Q: The target is the DRBM domain of ribonuclease 3 from Lactococcus lactis subsp. lactis: DYKTELQEVLQIGGETTISYKILKEEGPAHDRSFVAAVFNNGKELGRGLGKSKKVAEQKAAENAIKGQNH

The starting antibody Fv, numbered sequentially along each chain, is: VH: QLQLQESGPGLVKPSETLTLTCTVSGGSLLLIKYQWVWIRQPPGKGLEWIGHIHYNLTTFYNPSLKSRVTVSVDTSKNQFSLKLNSVAATDTALYYCARLFLRISTAAFDIWGQGTLVTVSS VL: QSALTQPASVSGSPGQSITISCTGTSSDIRSFDYVSWYQQHPGKAPELMIYKVSTRHSGVSDRFSGSKSGNTASLTISGLQAEDEADYYCSSLTRSGTYVFGGGTKLTVL

Here is the predicted structure of the unmutated complex.
């Protein structure tokens, strides 16, 4: 679970306030795509794309941890 | 491919300030999974973690040194630095910079510089 | 005094297996899953051997293995060879977000 791992890794570096935000929702109701971003203390760490808000948030956490550009 | 190289004086007088710089080639400094670390080893002695800096510039220091030590980053030069104030003979050591790789259940100093000897001599 | 305790020295003959221990306390160490091991030959920088208790770093011989039990991590070297003669350090993450090295173990190959 990348959201759990991100929380653990960031907490090792001190006090954290982690939040997720859906930046975009596109497509018809039965086939939506979501772009999520994850922030720590207001600073964006990564973004992810998914077919649900939960999947997009997990991808955002994964990309933040791995340091992938996006 | 990523390489670390220490630079700085080999000789420092007591009570003065030691400044060392580590140049990072082949990678970015400010990634969540990496911390940038200073470690020293007095002649014939073991390894001592001095301090490190996280991607968000938060620092952590060895409690025995924290009143005298500062670690900082210069992203424009892709460097991080150690400043140790008020040095004494007991600060004579081989100084290493290193990268720490951090994931859940993983904390490993996976890349080390070659080390630079600093002698504190009056 | 280090929060991780290692024996000062161990010795063995070629072909034997030896084990180096690294013991801490749960009050100091965040999790013994964070243990890593380093080999240092004289005049050289330390090199990562094992991380996450038992995962070998790239290029490390399968003669080296790691394990843990309770508050003790162990590095085992099987088929001992002359080039294994070196200093060995364990390291881990403390609960305060700092790092600690054990005092080091000198391995002598007889």
């Amino acid at each position: 679970d990348y959201k759990t791992e991100l929380q653990e890794v960031l907490q090792i570096g001190g006090e954290t306030t982690i939040s997720y935000k859906i930046l975009k929702e596109e497509g018809p109701a039965h086939d939506r795509s979501f772009v999520a971003a994850v922030f720590n203390n207001g600073k964006e760490l990564g973004r992810g794309l998914g077919k649900s808000k939960k999947v997009a948030e997990q991808k955002a956490a994964e990309n933040a941890i791995k340091g992938q550009n996006h | 491919q990523l390489q670390l190289q220490e630079s700085g004086p080999g000789l420092v007088k007591p009570s003065e300030t030691l400044t060392l710089t580590c140049t990072v080639s082949g990678g970015s400094l400010l990634l969540i999974k990496y911390q940038w670390v200073w470690i020293r080893q007095p002649p014939g002695k073991g390894l001592e973690w001095i301090g490190h800096i996280h991607y968000n510039l938060t620092t952590f220091y060895n409690p025995s040194l924290k009143s005298r030590v500062t670690v900082s980053v210069d992203t424009s030069k892709n460097q991080f630095s150690l400043k140790l104030n008020s040095v004494a003979a007991t600060d004579t050591a081989l100084y290493y910079c290193a990268r720490l790789f951090l994931r859940i259940s993983t904390a490993a100093f996976d890349i080390w510089g070659q080390g630079t000897l600093v002698t504190v001599s009056s | 005094q280090s929060a991780l305790t290692q024996p000062a020295s161990v010795s063995g003959s070629p072909g034997q297996s030896i084990t180096i221990s690294c013991t801490g306390t749960s009050s100091d160490i965040r999790s013994f899953d964070y243990v890593s091991w380093y080999q240092q030959h004289p005049g050289k920088a330390p090199e990562l051997m094992i991380y996450k208790v038992s995962t070998r770093h790239s290029g490390v011989s399968d003669r080296f293995s790691g394990s843990k039990s309770g508050n003790t991590a162990s590095l085992t070297i099987s088929g001992l060879q002359a080039e294994d003669e070196a200093d060995y350090y364990c390291s881990s993450l403390t609960r305060s977000g700092t790092y600690v090295f054990g005092g080091g173990t000198k391995l002598t190959v007889l």

A: Every structure and binding effect here is computed rather than measured.

Q: Where does the H:F60M + H:R103L variant land relative to the starting design, our first parent?

A: Below it, in the predictions. With H: and L: marking the antibody's heavy and light chains, and target residues unprefixed, the parent's H:F60 rests on G13, while H:R103 forms a salt bridge with E5 and touches I65. The variant has no reliable pose. Leucine cannot replace that charge pair, but either swap could be responsible.

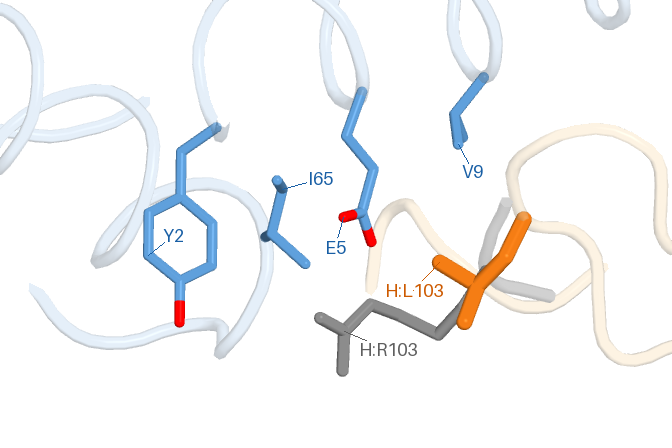
H:R103L near E5 and I65, with the old side chain in gray, the new one in orange and target residues in blue. These views use one predicted model apiece and draw its polar contacts as dashes; the description keeps to bonds found in a majority of the models.

Q: What happens to binding if we go with H:F60Y + H:L102K?

A: Predicted binding gets weaker. In the parent, H:L102 in CDR-H3 lies against V9 and I12, two nonpolar helix residues. A charged lysine plausibly suits them poorly, but the new pose is uncertain, and the ring over G13 gains a hydroxyl at the same time.

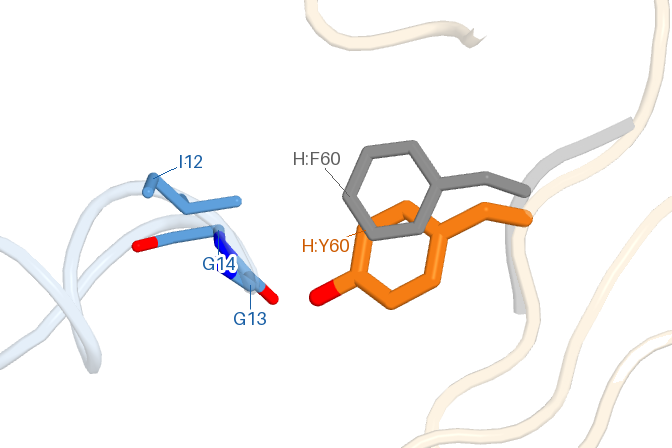
H:F60Y near I12, G13 and G14, with the variant laid onto the parent's pose.

Q: What consequence does L:G97N have for binding?

A: Modelled binding becomes stronger, making this the new parent. Glycine in CDR-L3 only grazes I12, whereas asparagine packs against it and hydrogen bonds to its backbone. The gain probably comes from a small polar side chain reaching a main-chain partner, which even a hydrophobic residue offers.

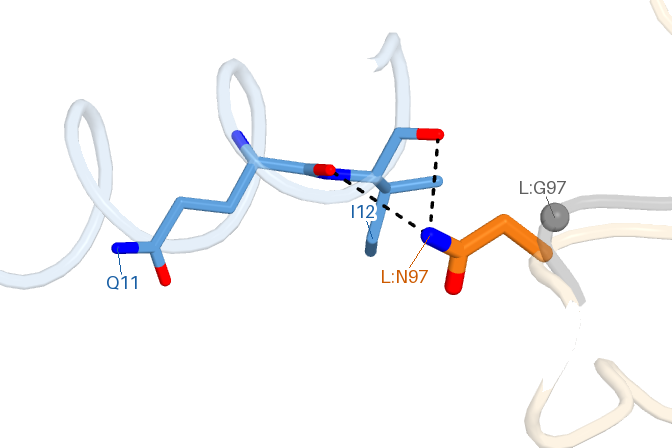
L:G97N beside Q11 and I12.

Q: Is the H:Y55D + H:N56E variant a stronger binder?

A: No, it's predicted to be far weaker. In the parent's CDR-H2, H:Y55 covers L10 and L45, while H:N56 hardly reaches G13. The variant cannot be placed with confidence. Trading an aromatic ring for a short acid beside two leucines is the likelier problem, though the swaps aren't separated.

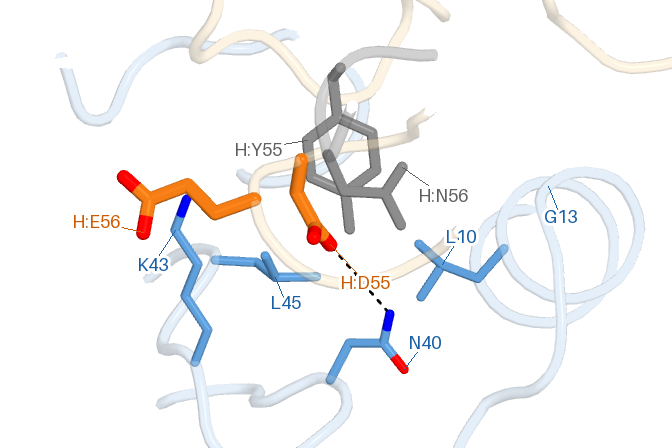
H:Y55D + H:N56E with L10, G13, N40 and L45.

Q: Where does L:L93F land relative to the parent?

A: Far below it, as computed. The leucine sits against I12, and no dependable pose emerges with phenylalanine. Both are hydrophobic, so the bigger, rigid ring may simply not fit.

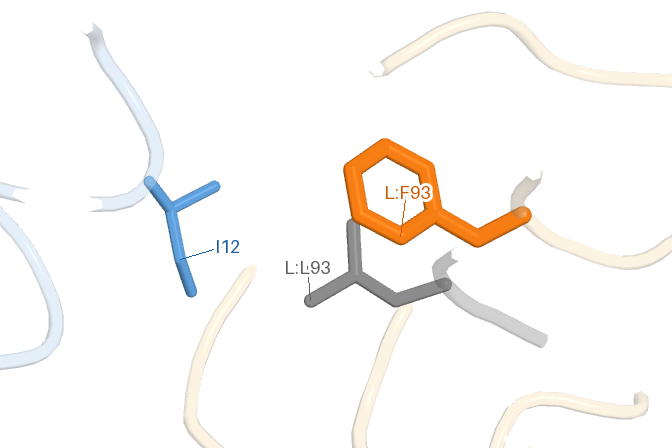
L:L93F next to I12.

Q: What happens if we go with H:R103N?

A: Binding is expected to weaken. Asparagine still touches E5 but gives up the salt bridge and the I65 contact. H:K33 picks up I65, yet two hydrogen bonds disappear: from H:K33 to the backbone of K66, and from the backbone of H:I104 to E5. This suggests that E5 needs a positively charged partner.

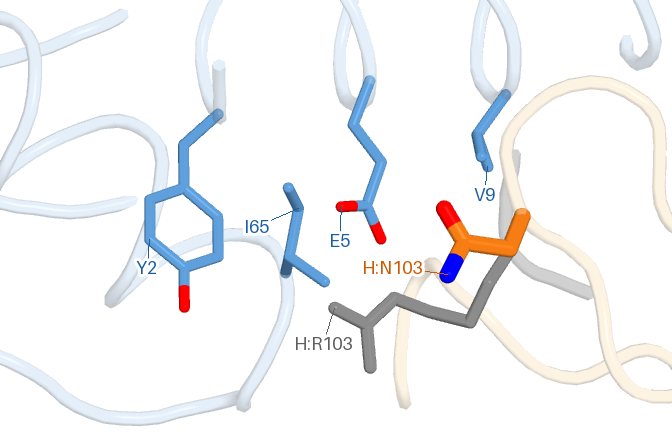
H:R103N among Y2, E5, V9 and I65.

Q: What does H:K33R + H:R103K do to binding?

A: It becomes stronger in the model, and both swaps carry forward. H:R33 in CDR-H1 forms a salt bridge with E5 in place of the old lysine's K66 contacts, while H:K103 only brushes E5, E8 and V9. So E5 keeps a positive partner, now from another loop.

Elsewhere, H:I104 gains T4 but loses its backbone hydrogen bond to E5, and the backbone of H:S105 bonds to E8. H:I32 lets go of L10, and H:H54 of I12. Neither swap can take the credit alone.

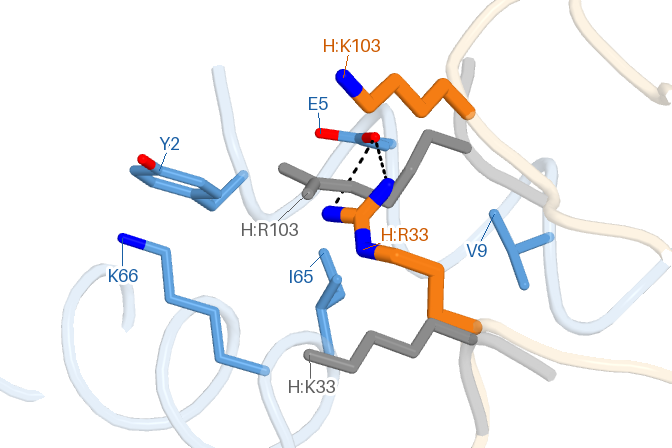
H:K33R + H:R103K with E5, V9, I65 and K66.

Q: Is H:I32V + H:F60Y a stronger binder?

A: No, it's predicted to be weaker. H:I32 reaches L6, L45 and A64, whereas valine meets L10 and L45, perhaps filling this hydrophobic patch less well. H:Y60 stays on G13 as phenylalanine does, but may still share the blame. L:N97 also loses a hydrogen bond that it makes to the backbone of Q11 in the current parent.

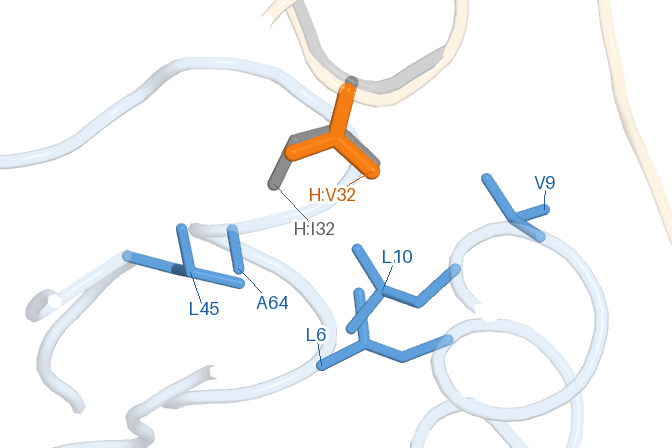
H:I32V among L6, L10, L45 and A64.

Q: Where does H:I104N + L:Y34F land?

A: Far below the parent in predicted binding. H:I104 lies along T4, E5 and E8, while asparagine scarcely reaches E8. L:F34 keeps the tyrosine's contact with I12. Although H:I32 regains L10, H:F60 leaves G13, L:L93 leaves I12 and L:N97 loses its Q11 bond, so the pair seems to loosen much of the interface.

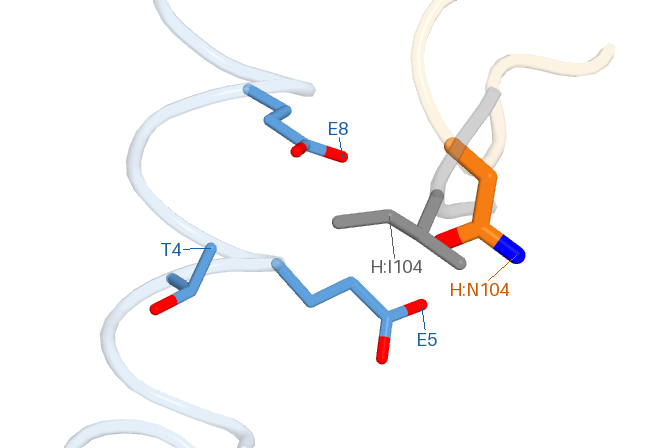
H:I104N beside T4, E5 and E8.

Q: What happens to binding with H:H54S?

A: Nothing really; the prediction is roughly unchanged, and the parent stays. Histidine only skims V9 and G13. Serine touches G13 and hydrogen bonds to its backbone, but these added contacts bring no clear benefit.

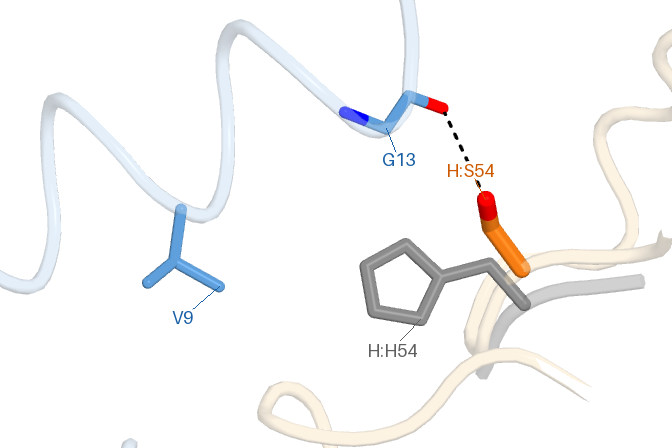
H:H54S near V9 and G13.

Q: What consequence does L:Y34H have?

A: Computed binding becomes weaker. The CDR-L1 tyrosine presses against I12, while histidine makes only glancing contact with E8 and I12. A smaller, more polar ring probably covers that nonpolar side chain less well.

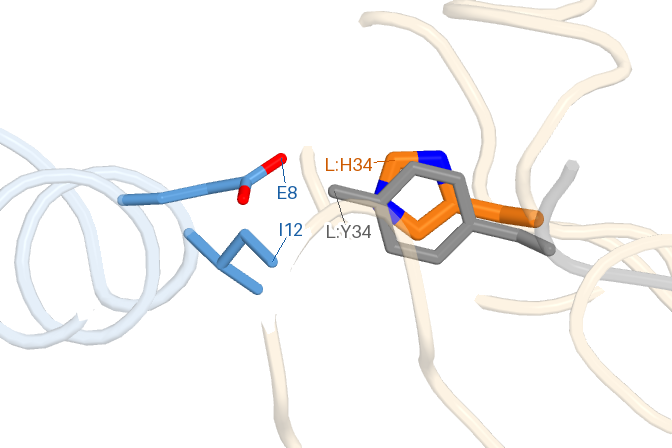
L:Y34H near E8 and I12.

Q: Is the H:I104E variant a stronger binder?

A: No, it's modelled as weaker. Isoleucine's packing along T4, E5 and E8 shrinks to faint contact with the two glutamates, which likely repel the new acid. Asparagine also loses that packing, suggesting that a nonpolar side chain suits this spot by resting on the carbon portions of these polar residues.

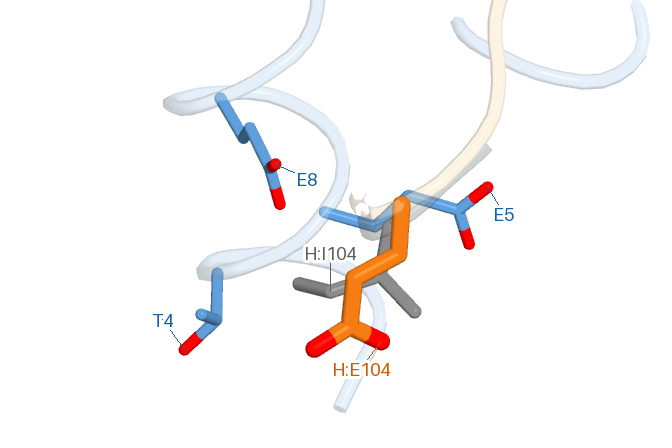
H:I104E beside T4, E5 and E8.

Q: Where does H:H54S + H:F60L land relative to the parent?

A: Below it, by prediction. Serine, like histidine, hardly touches G13 this time, and leucine has no lasting target contact where phenylalanine rests on G13. Since H:H54S alone is about neutral, this round points to H:F60L, at least in this pairing. A flat ring may lie better against glycine's exposed backbone.

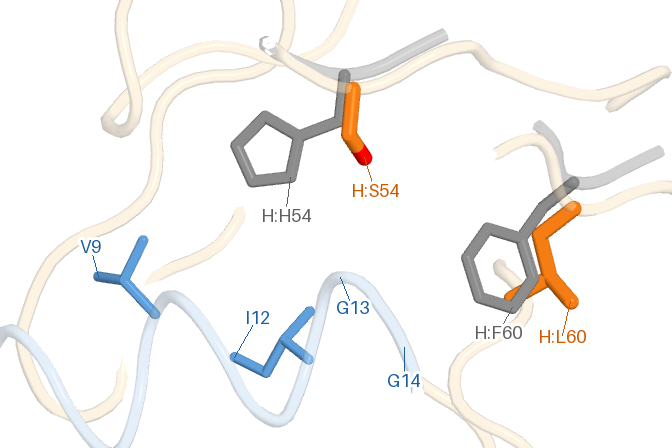
H:H54S + H:F60L with V9, I12, G13 and G14.

Q: What happens if we go with H:H54Y + H:K103G?

A: Predicted binding improves, and this becomes the parent. Tyrosine settles onto G13, which histidine only skims, while glycine, like the lysine it replaces, makes little contact. H:I32 regains L10, although H:I104 loses T4 and L:N97 loses its Q11 bond and I12 packing. Better cover of G13 or a more flexible CDR-H3 could help, but the contacts don't settle which.

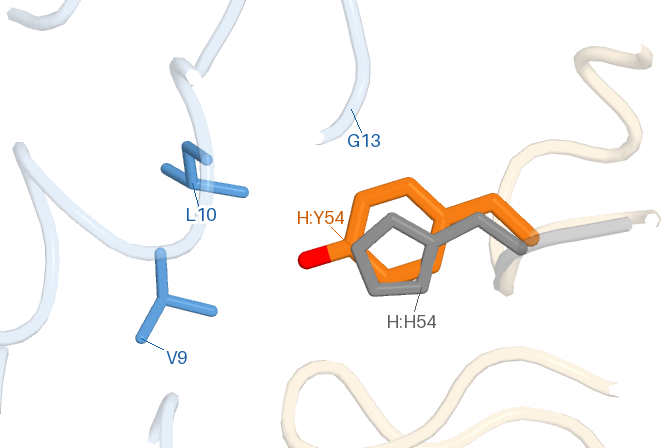
H:H54Y near V9, L10 and G13.

Q: What consequence does H:R33S + L:V35L have for binding?

A: It's predicted to become far weaker. Serine loses the salt bridge to E5 and only brushes V9 and I65. Neither L:V35 nor L:L35 holds a target contact, so the missing charge is the likely cause, especially as H:G103 cannot stand in. An indirect effect of the light-chain swap remains possible.

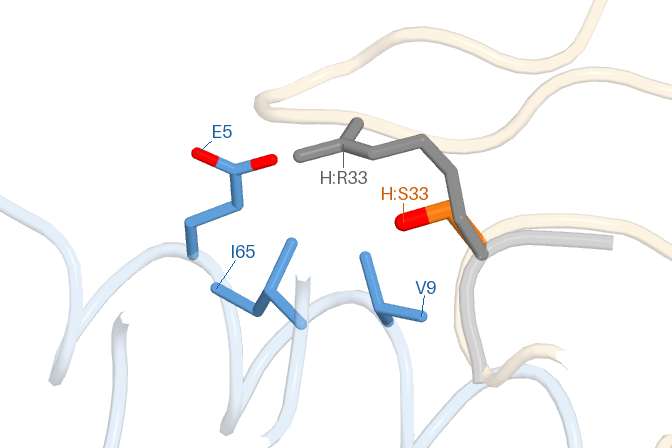
H:R33S with E5, V9 and I65.

Q: Which design is best overall?

A: The parent from round fourteen, predicted to bind far better than the start. Relative to the start, it carries H:K33R + H:H54Y + H:R103G + L:G97N: VH: QLQLQESGPGLVKPSETLTLTCTVSGGSLLLIRYQWVWIRQPPGKGLEWIGHIYYNLTTFYNPSLKSRVTVSVDTSKNQFSLKLNSVAATDTALYYCARLFLGISTAAFDIWGQGTLVTVSS VL: QSALTQPASVSGSPGQSITISCTGTSSDIRSFDYVSWYQQHPGKAPELMIYKVSTRHSGVSDRFSGSKSGNTASLTISGLQAEDEADYYCSSLTRSNTYVFGGGTKLTVL

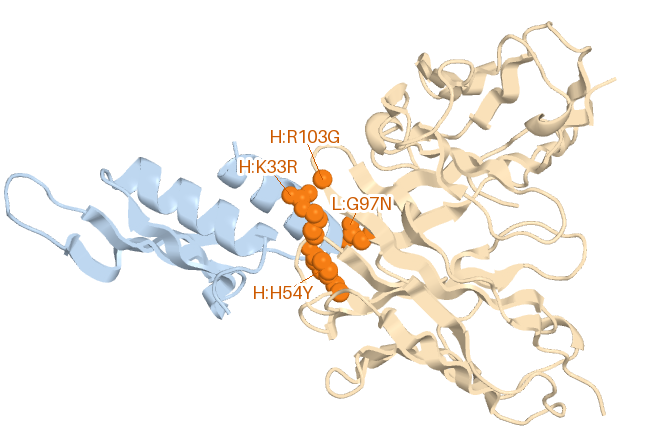
The whole final complex, with the target in pale blue, the binder in pale orange and side chains that differ from the start as orange spheres.

Q: What does this target want from a binder?

A: The predictions favor a positive partner for E5, here H:R33, together with broad nonpolar cover of the helical face. H:I32 fills the patch of L6, L10, L45 and A64, while H:Y55 covers L10 and L45 and hydrogen bonds to N40. H:L102, L:Y34 and L:L93 surround I12. H:I104 lies along E5 and E8, and the backbone of H:S105 bonds to E8.

They also favor aromatic rings over G13, as with H:Y54 and H:F60. L:N97 helps when introduced, though its contacts don't persist, and H:G103 is acceptable with H:R33 serving E5.

They argue against leaving E5 unpaired, putting charged or small polar residues at the hydrophobic contacts, giving up the ring of H:F60, or replacing L:L93 with a bulky aromatic.